# Fitting a Minibinder to Ribonuclease VapC1

A phenylalanine lay among leucines on the surface of the bacterial ribonuclease VapC1, forming a hydrophobic patch bordered by charged side chains. An 81-residue helical minibinder was modelled against this site. All structures and outcomes here came from computation rather than measurement.

Target sequence: MLDTNIFSYLLKGSHGIDEKLRDSLKAGNNIVINPITYYEIKRGLIAIGATKKLEVFNEFCELFEIGKLTTEILDKSAEIYAGLRNKGKTIEDADVFIMAFSICNDYLLVTNNIKHFSDIEELDVENWV

Starting binder: SRKERRRANVKAFVKIIQGNESHLELIFAMLLIKKYGLDDVKRVARKEIAETSPPSKRAAHLAKLDEILAIAEADLKEANQ

Backbone model:
């Protein structure tokens, strides 16, 4: 599962993300777009009027599985937030949802900021940058 | 319908080929072959290139299509053993 930054690199053709994704597909993995990443990219493309890129993004996303925010994922999100808050950490809701989505579905989270997610032992993380 | 969705997906893939966005071509091809099968993707994509590519570029676009689909098929067969 790619976070928003990694997905943006894929769309731009930067940091060799396409090659890493090709290798993952060759290994037989399925690629899932979390609903937060889908929303964050789409809102950015709409805001700048990138109609051509938006068309490509929409068609590309039809070939992926778009994950759903279930009650189970929301419950897990609340647990993650509370645990981090009790450690004195401030974290954005978007990141809490992304972590919960990855944990509940046992997905590998691909991000360029492992430090941001390193406090959650249940979370399987890689940096492809 | 499934055929309309397939046509829309393949049309977007052909636009990527025609626009020389090489970083997405192979990924798109792999996903399309997984979803619809090589034969259907190839047939619909070749028709779309014949209808929409300028005559001066049509042969080059068809050659690029064939190359990309062959690589994608080989990659996917490797995954399936």

The binder's second helix covered the patch, its first faced target E55, E59 and E62, and its fourth reached target R22 and K26. Each candidate was made from the best design so far, the incumbent, and compared with it. Substitutions always refer to the binder.

## 1. M30W and A79F

Consider M30W with A79F, which was predicted to worsen binding. Binder M30 had rested against target L25, and A79 against target K26. Two aromatic rings may have crowded this edge, but the candidate could not be placed reliably, and it was dropped.

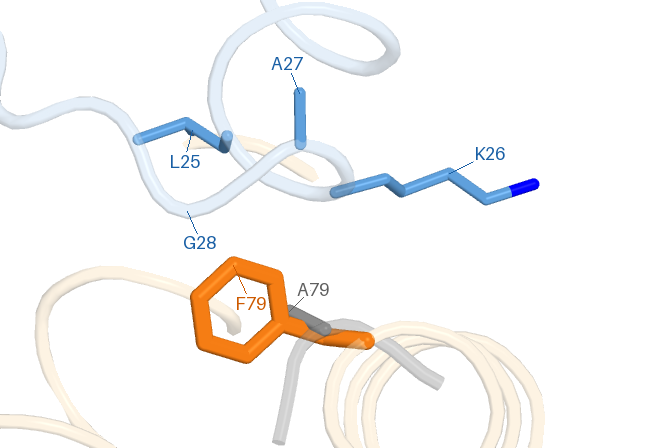
A79F overlaid on the earlier pose near target L25, K26, A27 and G28, with the old side chain gray, the new one orange and target residues blue. Throughout, dashed lines are the polar contacts of just the one model drawn; only those that persist from model to model count as bonds in the text.

## 2. L32V

The L32V change was computed to be neutral for binding. The shorter valine still reached target L63, suggesting that leucine's full length was unnecessary, although binder N9 lost its hydrogen bonds. The incumbent stayed.

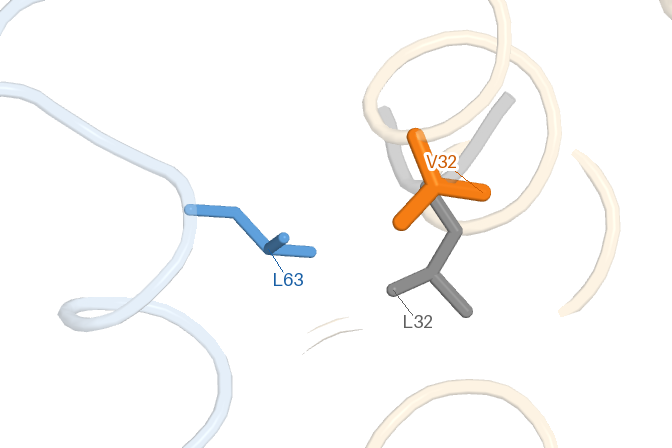
L32V beside target L63.

## 3. A79G

For A79G, predicted binding held steady. Glycine in the fourth helix only grazed target K26, while binder M30 gained contact with that lysine, perhaps compensating. Alanine was retained.

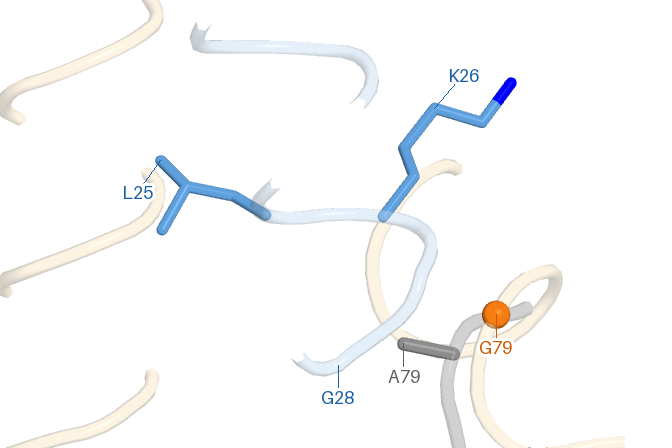
A79G near target L25, K26 and G28.

## 4. L24A and L26I

There was reason to expect that L24A with L26I made binding weaker. In the second helix, L24 had touched target L10 and F60, and L26 had lain along target R22. Alanine probably left a hydrophobic gap, but no dependable pose emerged and isoleucine may have contributed. Both were discarded.

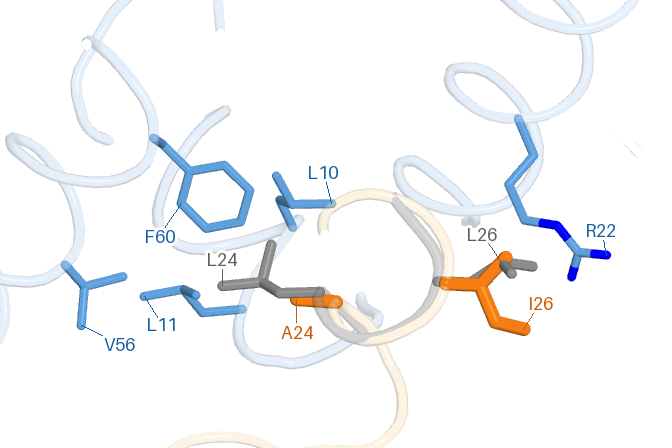
L24A and L26I with target L10, L11, R22, V56 and F60.

## 5. N9F and L26E

N9F with L26E gave what was likely a far poorer binder, without a trustworthy pose. Phenylalanine could not reproduce the hydrogen bonds from binder N9 to target E59 and E62. Glutamate might have paired with target R22, but offered less nonpolar surface than leucine. Neither was kept.

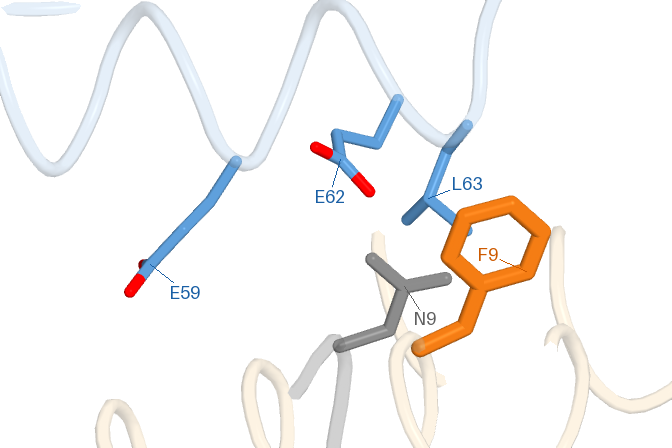
N9F near target E59, E62 and L63.

## 6. N9R

Consider N9R, which tended to leave modelled binding alone. Arginine hydrogen-bonded to the backbone of target E62 and leaned on E62 and L63. It formed no salt bridge despite the nearby acids, apparently trading one set of contacts for an equivalent one. The incumbent stood.

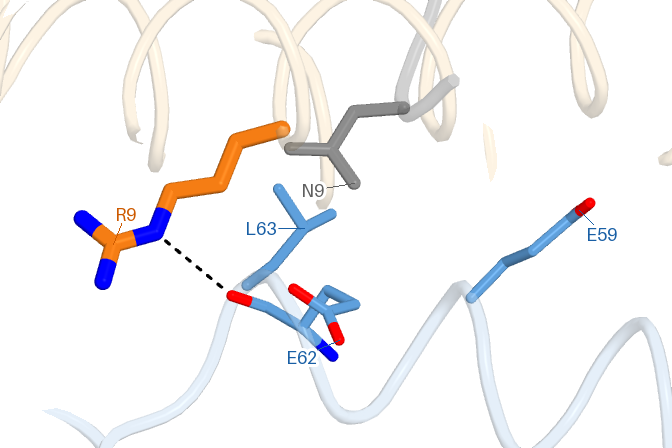
N9R with target E59, E62 and L63.

## 7. L24Q and D75G

The L24Q and D75G changes greatly hurt predicted binding, leaving the pose uncertain. Glutamine put a polar group where leucine had met target L10 and F60. Glycine removed the fourth helix's salt bridges from D75 to target R22 and K26. Either could have been responsible, and both were rejected.

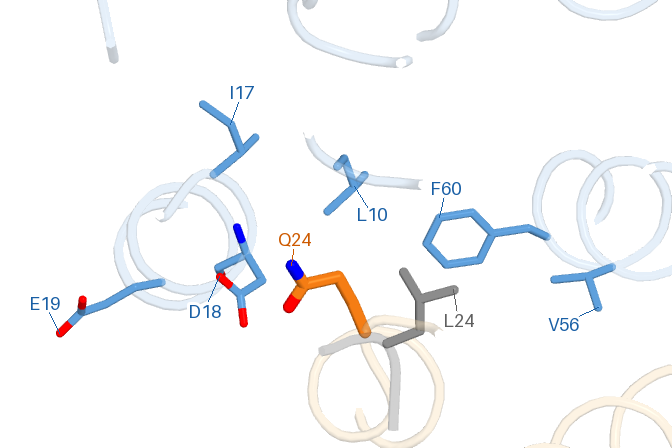
L24Q overlaid on the earlier pose near target L10, I17, D18, E19, V56 and F60.

## 8. A8V and K15E

With A8V and K15E, computed binding was essentially unchanged. In the first helix, valine made fuller contact with target E59, while glutamate replaced a salt bridge to target E55 with a like-charge approach. Either that bridge mattered little or valine offset its loss. The incumbent remained.

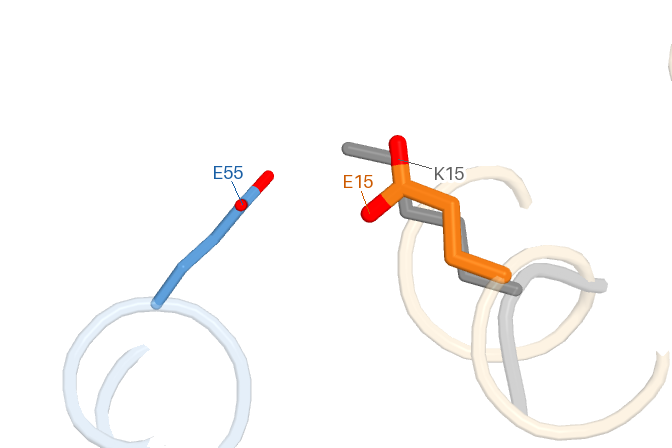
K15E beside target E55.

## 9. H23V and D75P

H23V with D75P was expected to make binding much weaker. Binder H23 had hydrogen-bonded to the backbone of target L11, which valine's side chain could not do. Proline removed the salt bridges at position 75 and may have distorted the fourth helix. No reliable pose resulted, and the pair was dropped.

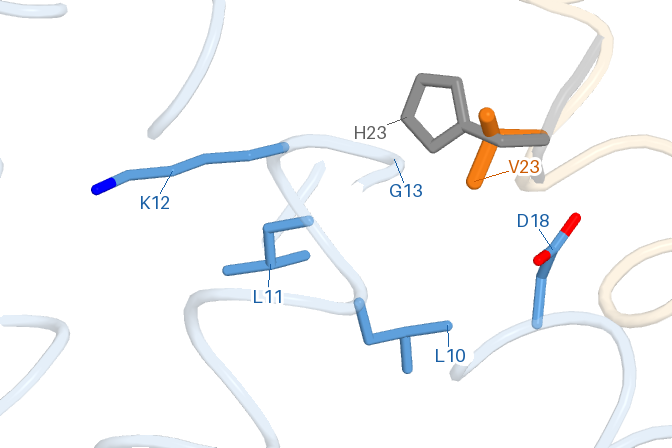
H23V overlaid on the earlier pose near target L10, L11, K12, G13 and D18.

## 10. R5P, I27T and F28E

R5P, I27T and F28E together likely made a poorer binder, whose placement was unresolved. Binder I27 had nestled among target L21, R22, L25 and F60, and F28 against target E59, F60 and L63. Polar replacements plausibly spoiled this hydrophobic center, with glutamate also facing an acid. Proline, replacing an arginine that only brushed target E62, may have disturbed the first helix. None was retained.

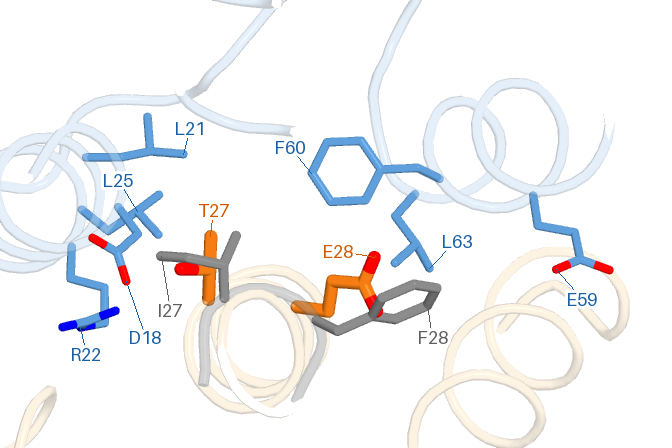
I27T and F28E with target D18, L21, R22, L25, E59, F60 and L63.

## 11. K15L and E78I

Consider K15L with E78I, which improved predicted binding. Leucine gave up the salt bridge to target E55 and settled against target K52. Isoleucine gave up the bridge to target K26, scarcely reaching it, while binder R5 gained one to target E59. Exposed ion pairs often contribute little, and lysine's hydrocarbon stem can suit a nonpolar partner, though neither substitution could be credited alone. This candidate became the incumbent.

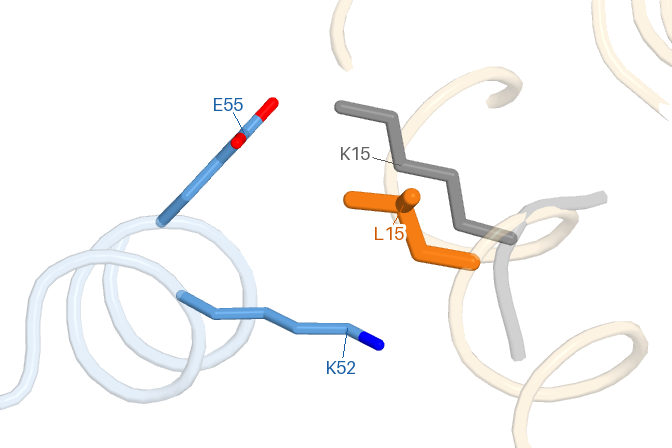
K15L with target K52 and E55.

## 12. M30H and L32A

The M30H and L32A changes were neutral for modelled binding. Histidine preserved methionine's contact with target L25, while alanine nearly lost target L63, again suggesting that position 32 was peripheral. The pair was not adopted.

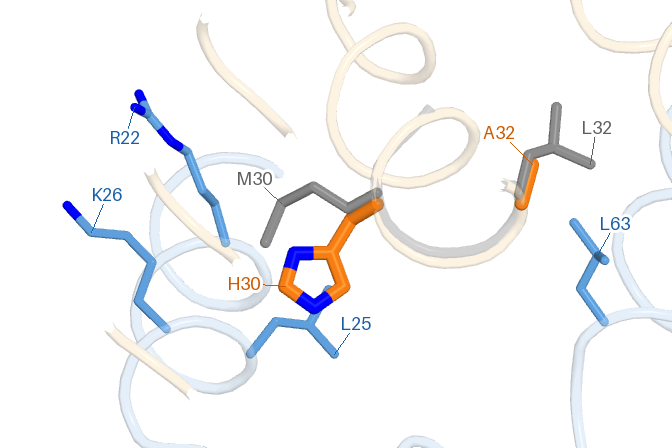
M30H and L32A with target R22, L25, K26 and L63.

## 13. H23F and K34H

With H23F and K34H, predicted binding deteriorated. Phenylalanine stayed against target K12 and G13 but lost the hydrogen bond to the L11 backbone and the contact with D18. Histidine at 34 found no steady partner, whereas lysine had hydrogen-bonded to target N30. Losing polar anchors at both ends of the second helix's contact surface was a plausible cause. Both were discarded.

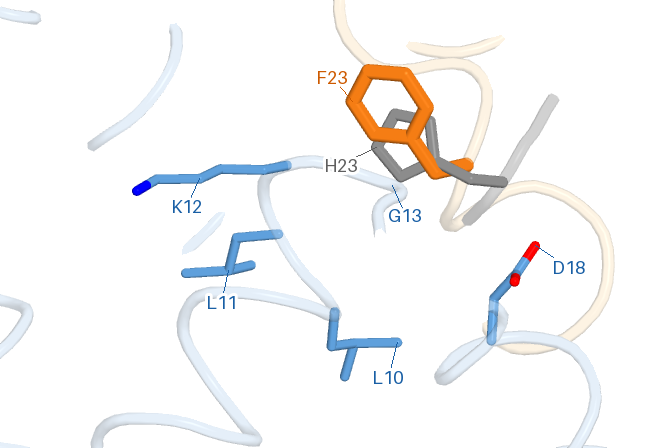
H23F with target L10, L11, K12, G13 and D18.

## 14. L24E and L31F

There was reason to expect far weaker binding from L24E with L31F, and no credible pose was found. Glutamate brought charge to the hydrophobic patch, while phenylalanine added bulk where binder L31 had fitted against target L63 and F64. Every replacement of L24 so far had fared badly, though always alongside another substitution. The incumbent stayed.

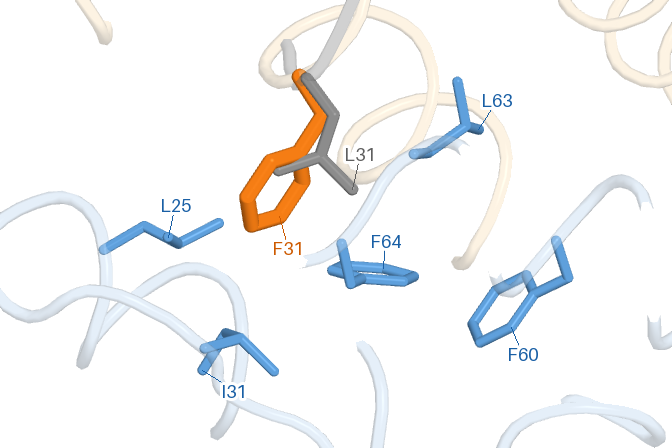
L31F near target L25, I31, F60, L63 and F64.

## 15. A8R

A8R likely produced a better binder than the incumbent. Alanine had hardly reached target E59, whereas arginine lay along it and formed salt bridges with both E59 and E62, as binder R5 lost its own bridge. A long, positive side chain here appeared well suited to the acidic pair. A8R was carried forward.

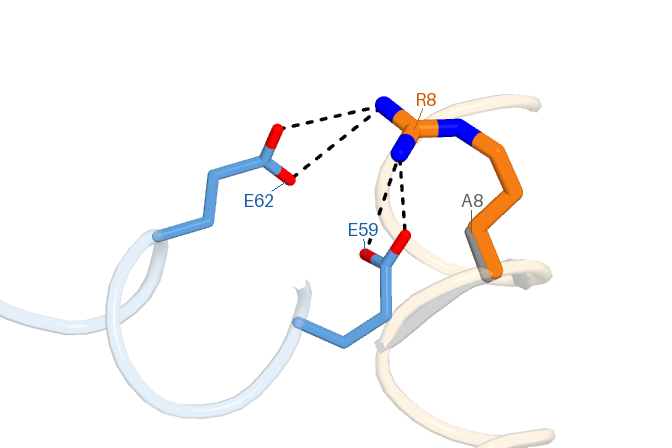
A8R with target E59 and E62.

## 16. F28V and I78S

Consider F28V with I78S, which sharply worsened predicted binding. Valine still touched target F60 and L63 but no longer E59, and binder L31 lost contact with target I31 and F60. Serine largely let go of target K26. Shrinking the central ring probably loosened the surrounding fit, although serine's share was unknown. Both were rejected.

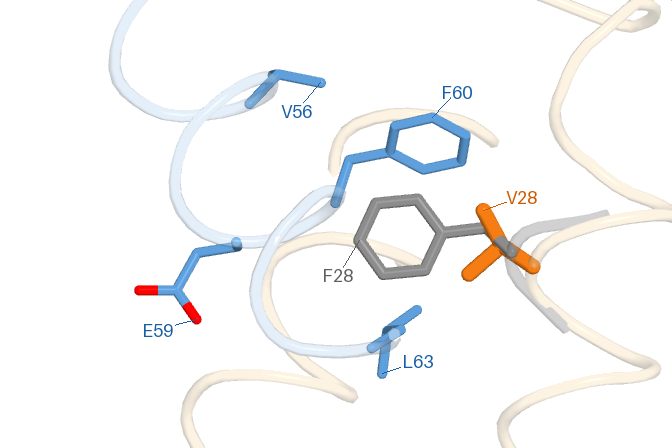
F28V with target V56, E59, F60 and L63.

## 17. N9T, I16V and M30H

The N9T, I16V and M30H changes helped computed binding. Threonine rested against target E59 and L63 without asparagine's hydrogen bonds, valine kept target V56, and histidine kept target L25. Binder L24 gained target L11 and K35 bonded to the target E62 backbone, but R8 lost its bridge to E62. Smaller first-helix residues may have eased the fit, though the contacts did not clearly explain the gain. All three entered the incumbent.

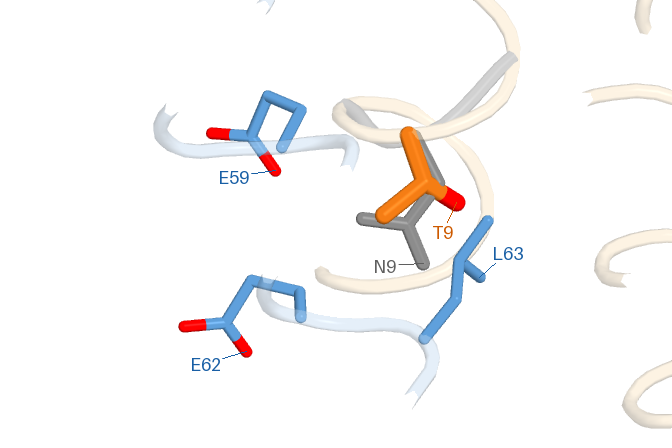
N9T with target E59, E62 and L63.

## 18. A12N

With A12N, predicted binding fell steeply. Asparagine still touched target E59, but binder T9 lost E59, V16 lost target V56, and L24 lost target L11. The larger side chain probably wedged the first helix away from the target. Alanine was retained.

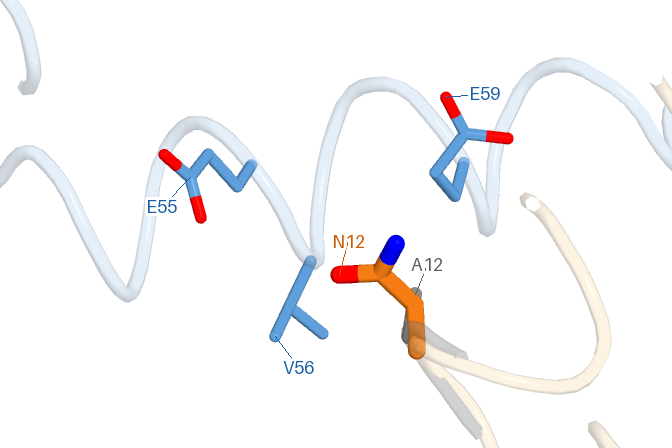
A12N with target E55, V56 and E59.

## What the target favored

Candidate 17 was the best overall, carrying A8R, N9T, K15L, I16V, M30H and E78I. It had a confidently modelled interface and was predicted to bind far better than the starting design.

Final binder: SRKERRRRTVKAFVLVIQGNESHLELIFAHLLIKKYGLDDVKRVARKEIAETSPPSKRAAHLAKLDEILAIAEADLKIANQ

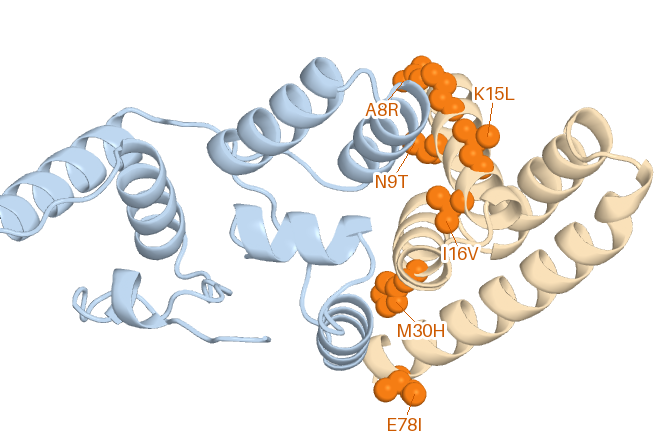
The final complex, with the target pale blue, the binder pale orange and side chains that differed from the start as orange spheres.

The predictions favored a hydrophobic second helix, with binder L24, I27, F28 and L31 covering target L10, L11, L21, L25, F60, L63 and F64. Around it they favored keeping polar anchors: binder H23 to the target L11 backbone, K34 to target N30, and D75 to target R22. These preferences rested on combined substitutions.

The clearest single-position evidence came from the first helix, where arginine at 8 and a small alanine at 12 suited target E59. The best design also had compact side chains at 9 and 16 and nonpolar ones at 15 and 78. Binder positions 30, 32 and 79 tolerated modest changes.

The predictions argued against shrinking the hydrophobic center or making it polar, removing its anchors, and enlarging position 12. More tentatively, they disfavored prolines within helices and added aromatic bulk at the edges.